Designing a minibinder against a DUF961 family protein

The target is a DUF961 family protein from Bacillota.

Target sequence: MAKVMKIIPDINKTFGDLMYLGKEDRFLYVDGKKGETPTGAIYKLASSIQGGEVSVYIEGTPKEFGFMSKVSVKDVEITHRAQVSGNFANVITAINAVDIVSVDKNSSNQGNQAPGAK

Starting binder sequence: GPTRKDLEKLLKKIRNMVRDYADQLSKDEVKEYNIYIDKLTKYLKKGNDDKFEELLEDFEEVAEFDKSEDRDFAEMLIRYIKKAQKVIKEIRSQ

The predicted pose of the binder on its target:
């Protein structure tokens, strides 16, 4: 019997800084055939506080970022379940969010560069 | 009315779906799903309907968790599990 627990964490205290490492697209299959357009992705992120890679699942058209660029995730839910097969119970953890965005230290530079860019 | 062959067909559809998604699922996920399917098939063959229904509930909870990793797969899996739950409840009410 599997039991599922859901946690809404303080994102900054849990993960700290997040750096983009890559993603794995997720597809819908119809009649055994992989769809042409991904419907979501699992983002591989380096977490400063966790000291390693975390995987965050986000629905929607996947976004691409630069390798090791700083990102933030929105509305994180951490889900745990017990895996009770075998000789011991494992806790399996999934992390999902509703969005991922670049963290831009100088957001005024996202527009045109007329004022002082160069 | 619904039959135990309908349940066999639903379990086969779930196994085929897991096979079709195998390149997107981890090896551990595929193994876990097949364990559930194998046990469900065993309880169906033995006529142990109490354990069959109990295991379907556990499987549904696993599938609900999987929405956090692959929503499209998980929702399709849940749809088939719920169909099986309906069929076994109807068989038992006859």
């Amino acid at each position: 019997m599997a039991k599922v627990m859901k946690i809404i964490p303080d994102i900054n205290k849990t993960f700290g800084d997040l750096m983009y490492l890559g993603k794995e697209d997720r597809f819908l299959y119809v009649d055994g055939k992989k769809g042409e357009t991904p419907t979501g992705a699992i983002y591989k992120l380096a977490s400063s506080i966790q000291g390693g890679e975390v995987s965050v699942y986000i629905e929607g058209t996947p976004k691409e970022f630069g390798f090791m660029s700083k990102v933030s995730v929105k509305d994180v839910e951490i889900t745990h379940r017990a895996q009770v097969s075998g000789n011991f119970a494992n806790v399996i953890t999934a992390i999902n969010a509703v969005d991922i965005v670049s963290v831009d230290k100088n957001s005024s530079n996202q527009g045109n560069q007329a004022p002082g860019a160069k | 009315g619904p039959t135990r062959k309908d349940l066999e067909k639903l379990l086969k559809k779930i196994r085929n779906m897991v096979r079709d998604y195998a390149d997107q699922l981890s090896k551990d996920e595929v193994k876990e799903y097949n364990i559930y399917i194998d046990k469900l098939t065993k309880y169906l063959k033995k006529g142990n309907d109490d354990k069959f229904e109990e295991l379907l509930e556990d499987f549904e909870e696993v599938a609900e968790f999987d929405k956090s990793e692959d929503r499209d797969f998980a929702e399709m899996l849940i749809r088939y599990i719920k169909k099986a739950q309906k069929v076994i409840k109807e068989i038992r009410s006859q």

All structures and binding outcomes here are computational predictions, and none has been measured.

Q: Binder Q24, in a loop, rests against target R26 and hydrogen bonds to the backbone of target F27. What happens when Q24N shortens it by one carbon?

A: Predicted binding is greatly reduced, so the starting design remains the running best. The variant has no reliable modelled pose. Asparagine keeps the amide but probably cannot reach the target backbone.

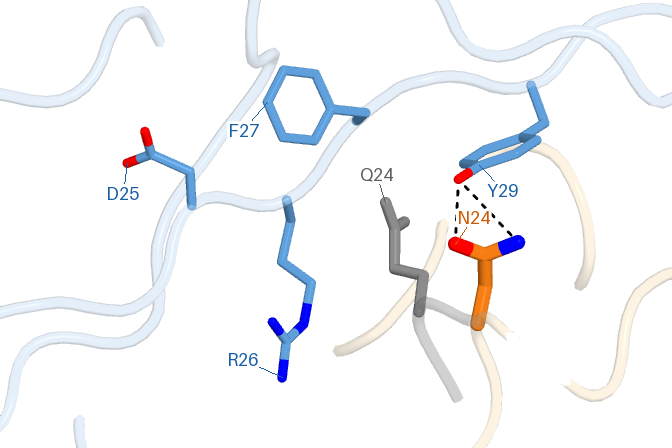
Q24N near target R26, F27 and Y29, with the old side chain in gray, the new one in orange and target residues in blue. Here and below, any dashes link polar atoms that lie close in one sampled model; the description keeps to bonds found in a majority of the models.

Q: Binder E32, on helix 2, forms a salt bridge with target R81 and lies against target Q83. How does E32V fare?

A: It is predicted to be very harmful and is dropped. The binder's placement becomes uncertain, plausibly because a short, nonpolar valine cannot pair with the positive arginine.

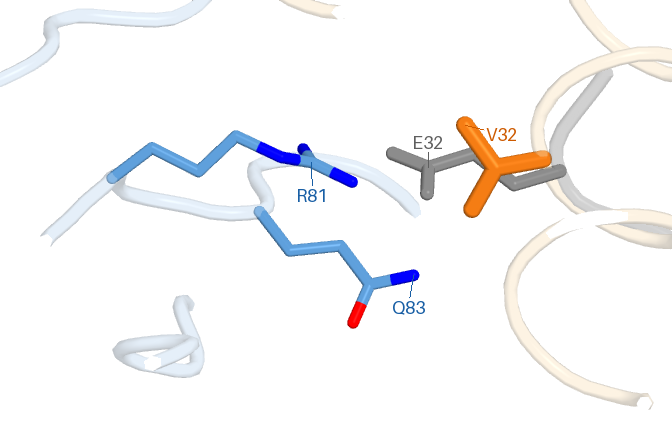
E32V beside target R81 and Q83.

Q: Binder V62, on helix 3, also touches target R81. What does the aromatic replacement V62Y do?

A: Predicted affinity is far lower, and valine stays. No convincing complex emerges. Tyrosine can stack on arginine, but its ring may be too large for this space.

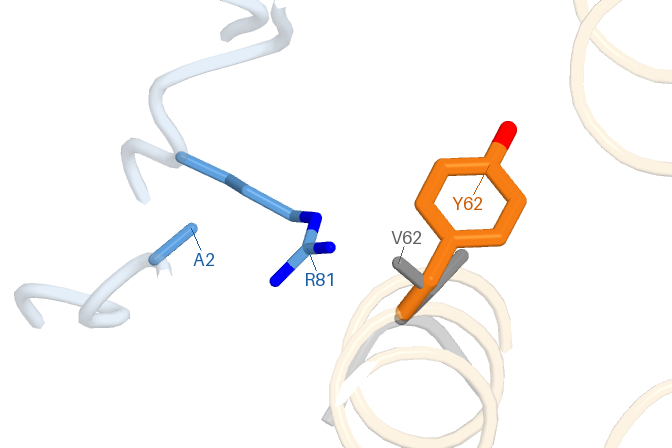
V62Y with target A2 and R81.

Q: Binder S68, on helix 3, hydrogen bonds to T79 in a target strand. What follows from S68Y?

A: Predicted binding is sharply reduced, so the replacement is discarded. The pose is unresolved. Although both residues carry a hydroxyl, tyrosine holds it much farther out, likely losing the bond and crowding the strand.

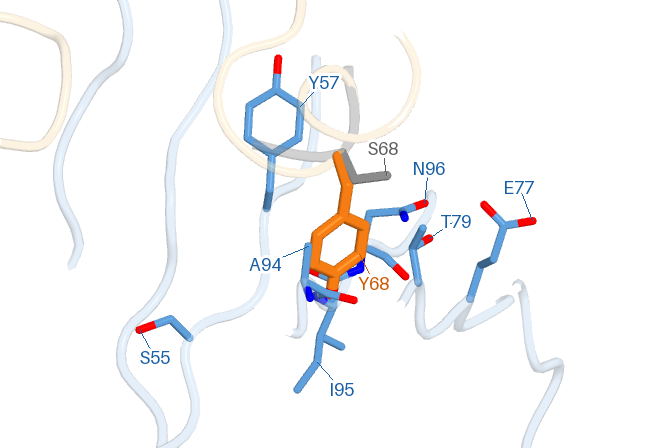
S68Y among target Y57, T79, A94 and N96.

Q: This step returns to binder Q24 and its contacts with target R26 and the F27 backbone. What if Q24E makes it acidic?

A: Predicted affinity is much lower, and glutamine is retained. The binder cannot be placed with confidence. Glutamate might seem a natural partner for arginine, but its charged side chain cannot donate a hydrogen bond. Together with Q24N, this suggests that both length and the amide matter.

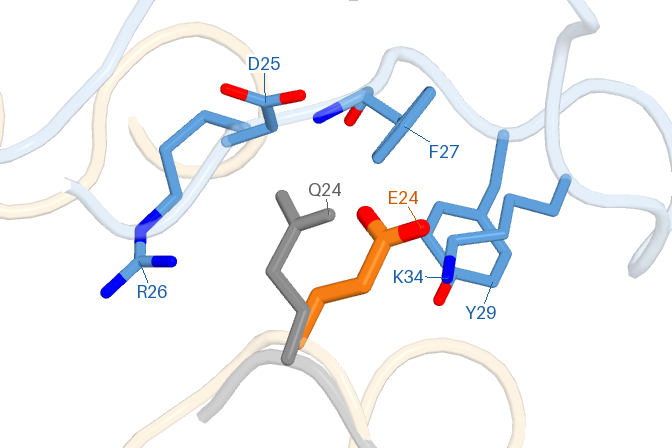
Q24E near target R26, F27, Y29 and K34.

Q: E32R reverses the charge of the binder glutamate that meets target R81 and Q83. How does the design respond?

A: The reversal is predicted to be strongly harmful and is set aside. There is no dependable pose to inspect, but the arginines would be expected to repel. Both replacements at this position remove the negative charge, which is the simplest shared explanation.

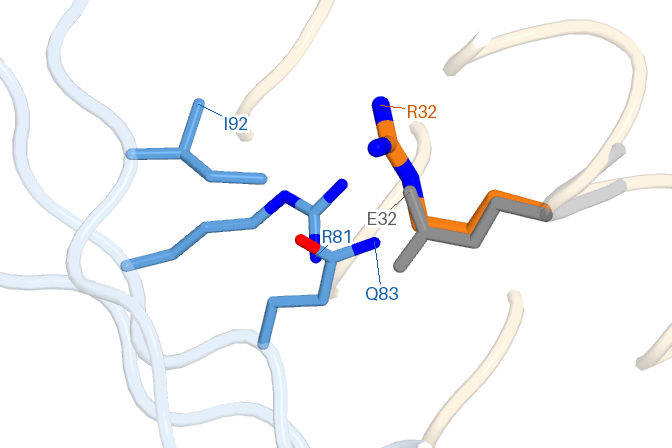
E32R with target R81, Q83 and I92.

Q: Binder M76, on helix 4, only grazes target loop residues L28 and Y29. What comes of M76F?

A: Predicted binding is reduced by a wide margin, leaving the running best as it is. No clear docking arrangement is found. A rigid ring may fit poorly where flexible methionine can bend away.

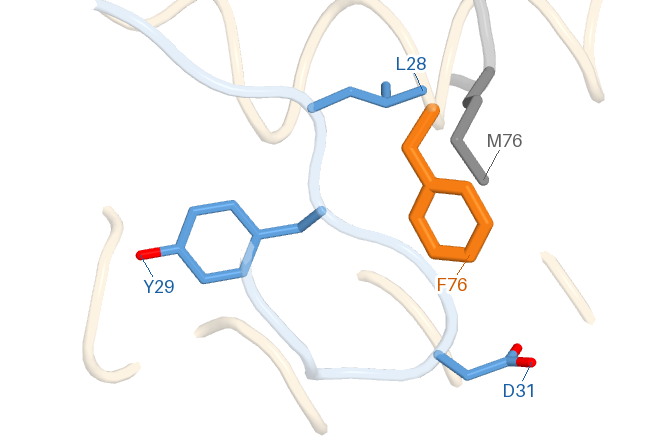
M76F beside target L28, Y29 and D31.

Q: Binder E69, on helix 3, sits against target A94. What is the effect of E69D, which keeps the charge on a shorter side chain?

A: Predicted affinity is far lower, so glutamate stays. The modelled complex is unreliable. Aspartate may fall short of the alanine or favor the helix less, though this modest contact does not readily explain so large an effect.

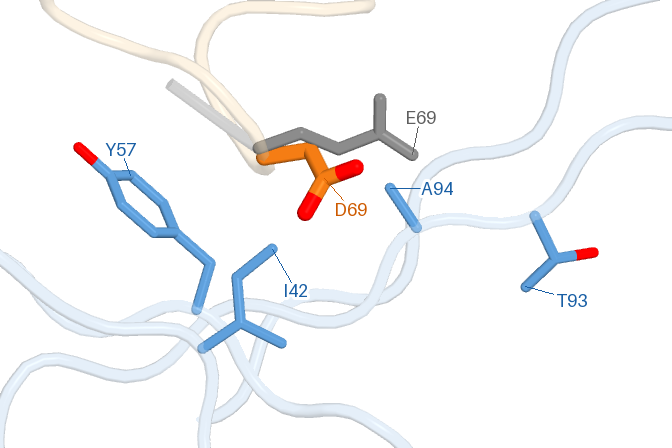
E69D near target I42, Y57, T93 and A94.

Q: Binder F59, on helix 3, has no consistent contact with the target. What does F59L do?

A: It is predicted to be helpful and joins the running best. Leucine makes no steady target contact either, and binder E32 stops resting against target Q83. The contacts do not explain the gain, which may come from packing within the binder.

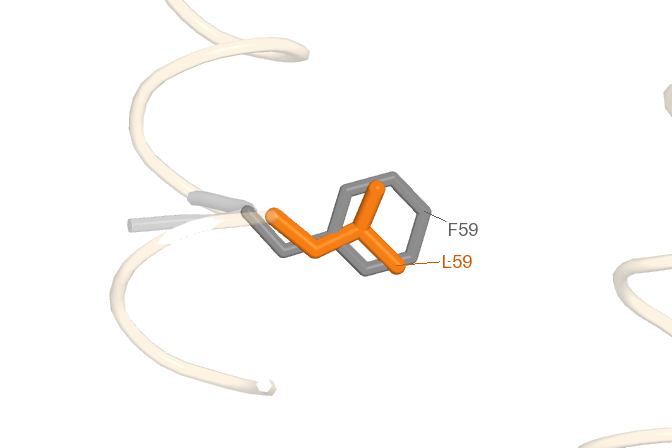
F59L, with no target residue close enough to be drawn.

Q: Binder K67, on helix 3, brushes target Y57. Binder D72, on helix 4, touches target L28 and hydrogen bonds to target T39. How do K67R and D72T fare together?

A: Predicted binding is greatly reduced, and neither is kept. The pose becomes uncertain. Disturbing the aspartate's hydrogen bond is a plausible cause, but this step cannot separate the two replacements.

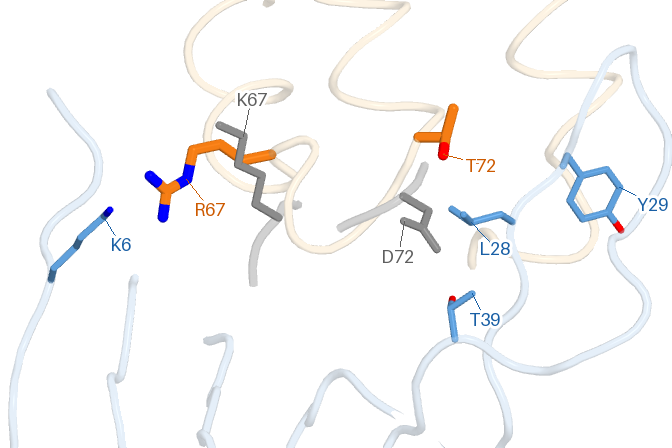
D72T and K67R with target K6, L28, Y29 and T39.

Q: Binder D23, in a loop, hydrogen bonds to target Y29 and forms a salt bridge with target K34. What happens when D23E lengthens it?

A: Predicted affinity is higher, and D23E is carried forward with F59L. Glutamate keeps the bond to target Y29 and also packs against it, although the K34 salt bridge is absent from this model. Elsewhere, binder E32 regains contact with target Q83 and hydrogen bonds to it, while binder F65 loses contact with target T93. The extra carbon probably lets the acid lie along the tyrosine.

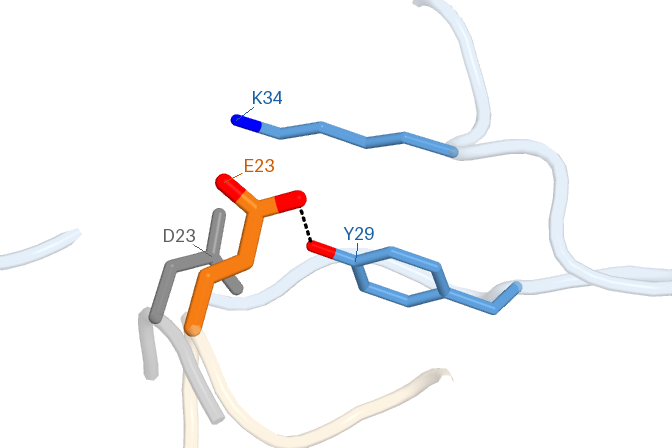
D23E beside target Y29 and K34.

Q: Binder D72 contacts target L28 and T39. What does D72V do on its own?

A: It is predicted to be very harmful, so aspartate remains. No trustworthy pose results. Valine cannot hydrogen bond through its side chain and, like threonine, is uncharged and branched near the backbone. The site seems to prefer aspartate's shape and carboxylate.

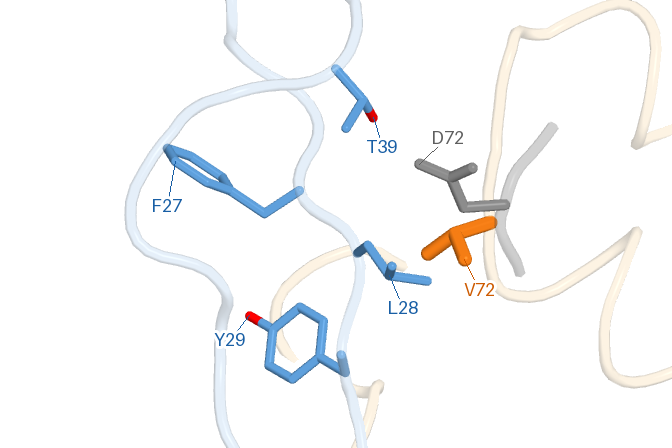
D72V near target L28, Y29 and T39.

Q: Binder Q24 meets target R26 and the F27 backbone, while binder E29, on helix 2, lightly touches target Q83. What results from Q24F with E29H?

A: Predicted affinity is much lower, and both are discarded. The binder finds no well-defined position. Loss of the glutamine amide would fit the earlier results at position 24, but E29H may contribute too.

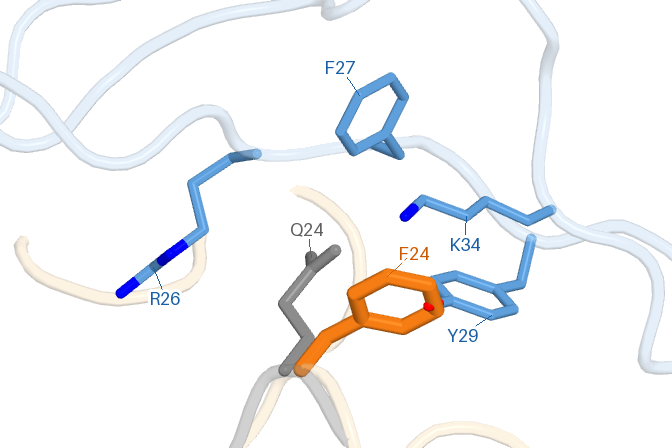
Q24F with target R26, F27, Y29 and K34.

Q: V62I adds one carbon to the binder valine that lies against target R81. How does it compare with the running best?

A: Predicted binding is improved, and V62I is kept. Isoleucine touches the same arginine and gains no new partner. It probably fills the space more snugly, whereas tyrosine may overfill it.

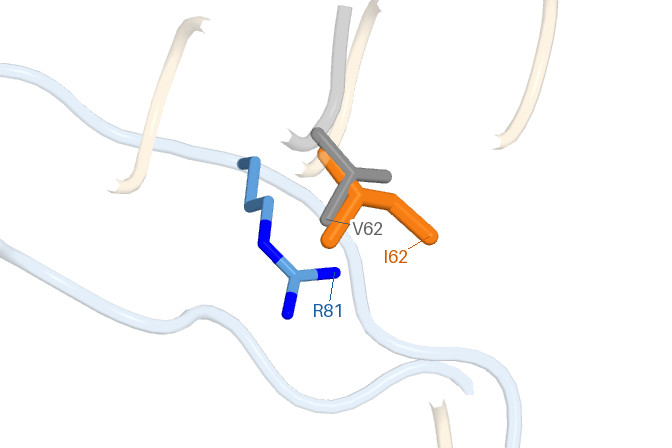
V62I beside target R81.

Q: In the running best, neither binder E29 on helix 2 nor binder M76 on helix 4 holds a steady target contact. What do E29D and M76Q do together?

A: The pair is predicted to be helpful, and both enter the running best. Binder Q76 hydrogen bonds to the backbone of target Y29, and binder D29 skims target R81 and Q83. Meanwhile, binder D70 loses a salt bridge with target R26. A flexible amide may suit exposed loop backbone better than methionine or phenylalanine does, but neither replacement is tested alone, so the gain belongs to the pair.

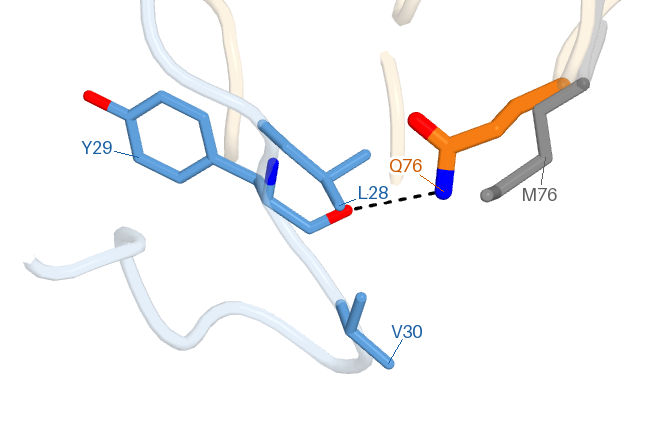
M76Q near target L28, Y29 and V30.

Q: Binder Y21, on helix 1, leans on target Y29 and hydrogen bonds to its backbone. What is the effect of Y21I?

A: Predicted binding is sharply reduced, and tyrosine stays. Isoleucine still touches target Y29, but the hydrogen bond is gone. Nonpolar contact alone apparently cannot replace tyrosine's reach and hydroxyl.

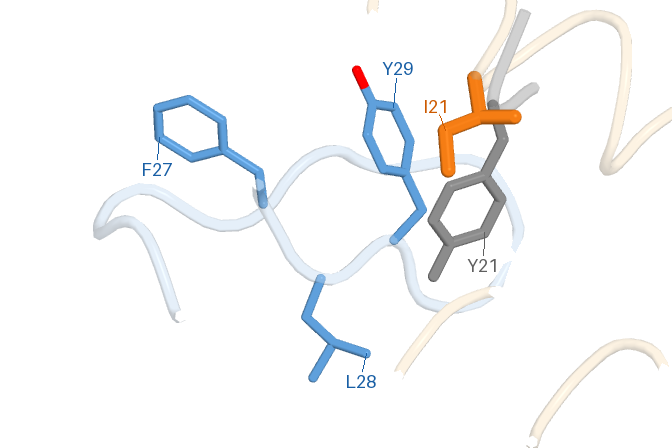
Y21I with target F27, L28 and Y29.

The best design overall carries D23E, E29D, F59L, V62I and M76Q. Its predicted affinity is far higher than the starting design's, and its interface is modelled with confidence.

Final binder sequence: GPTRKDLEKLLKKIRNMVRDYAEQLSKDDVKEYNIYIDKLTKYLKKGNDDKFEELLEDLEEIAEFDKSEDRDFAEQLIRYIKKAQKVIKEIRSQ

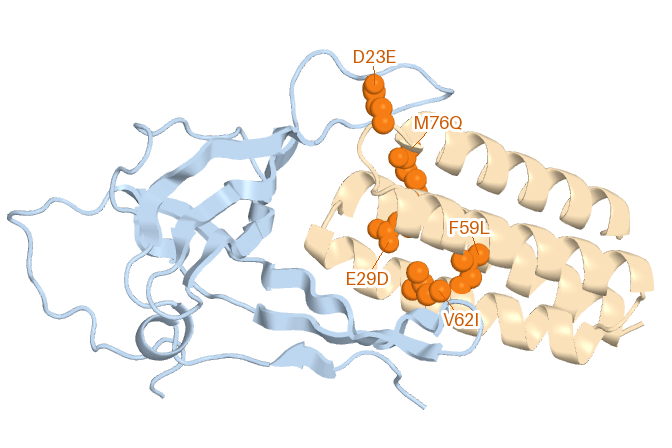
The whole final complex, with the target in pale blue, the binder in pale orange and side chains that differ from the start as orange spheres.

Along the target's stretch from R26 to K34, the predictions favor side chains that can reach and hydrogen bond to exposed backbone. Binder Q24 bonds to the backbone of target F27, binder Y21 and Q76 to that of target Y29, and binder D20 to that of target G32. Glutamate is favored at binder position 23, where in the final model it bonds to target Y29 and forms a salt bridge with target K34. Aspartate is favored at binder position 72, facing target T39.

On the target's strands, the predictions favor an acid at binder position 32 and a medium-sized aliphatic residue at 62, both meeting target R81. They also favor a small hydroxyl at binder position 68 for target T79, and glutamate at 69 against target A94. Binder F65 covers target T79 to R81 and I92 to A94, and binder R71 engages target Y57 and E59. Both look central, though neither is varied here. Away from the interface, leucine is preferred to phenylalanine at binder position 59.

The predictions argue against aromatic rings at binder positions 62, 68 and 76, against shortening 24 or 69, and against giving up the hydrogen bond donors at 21 and 24 or the acids at 32 and 72. They favor modest changes in size that leave these polar contacts in place.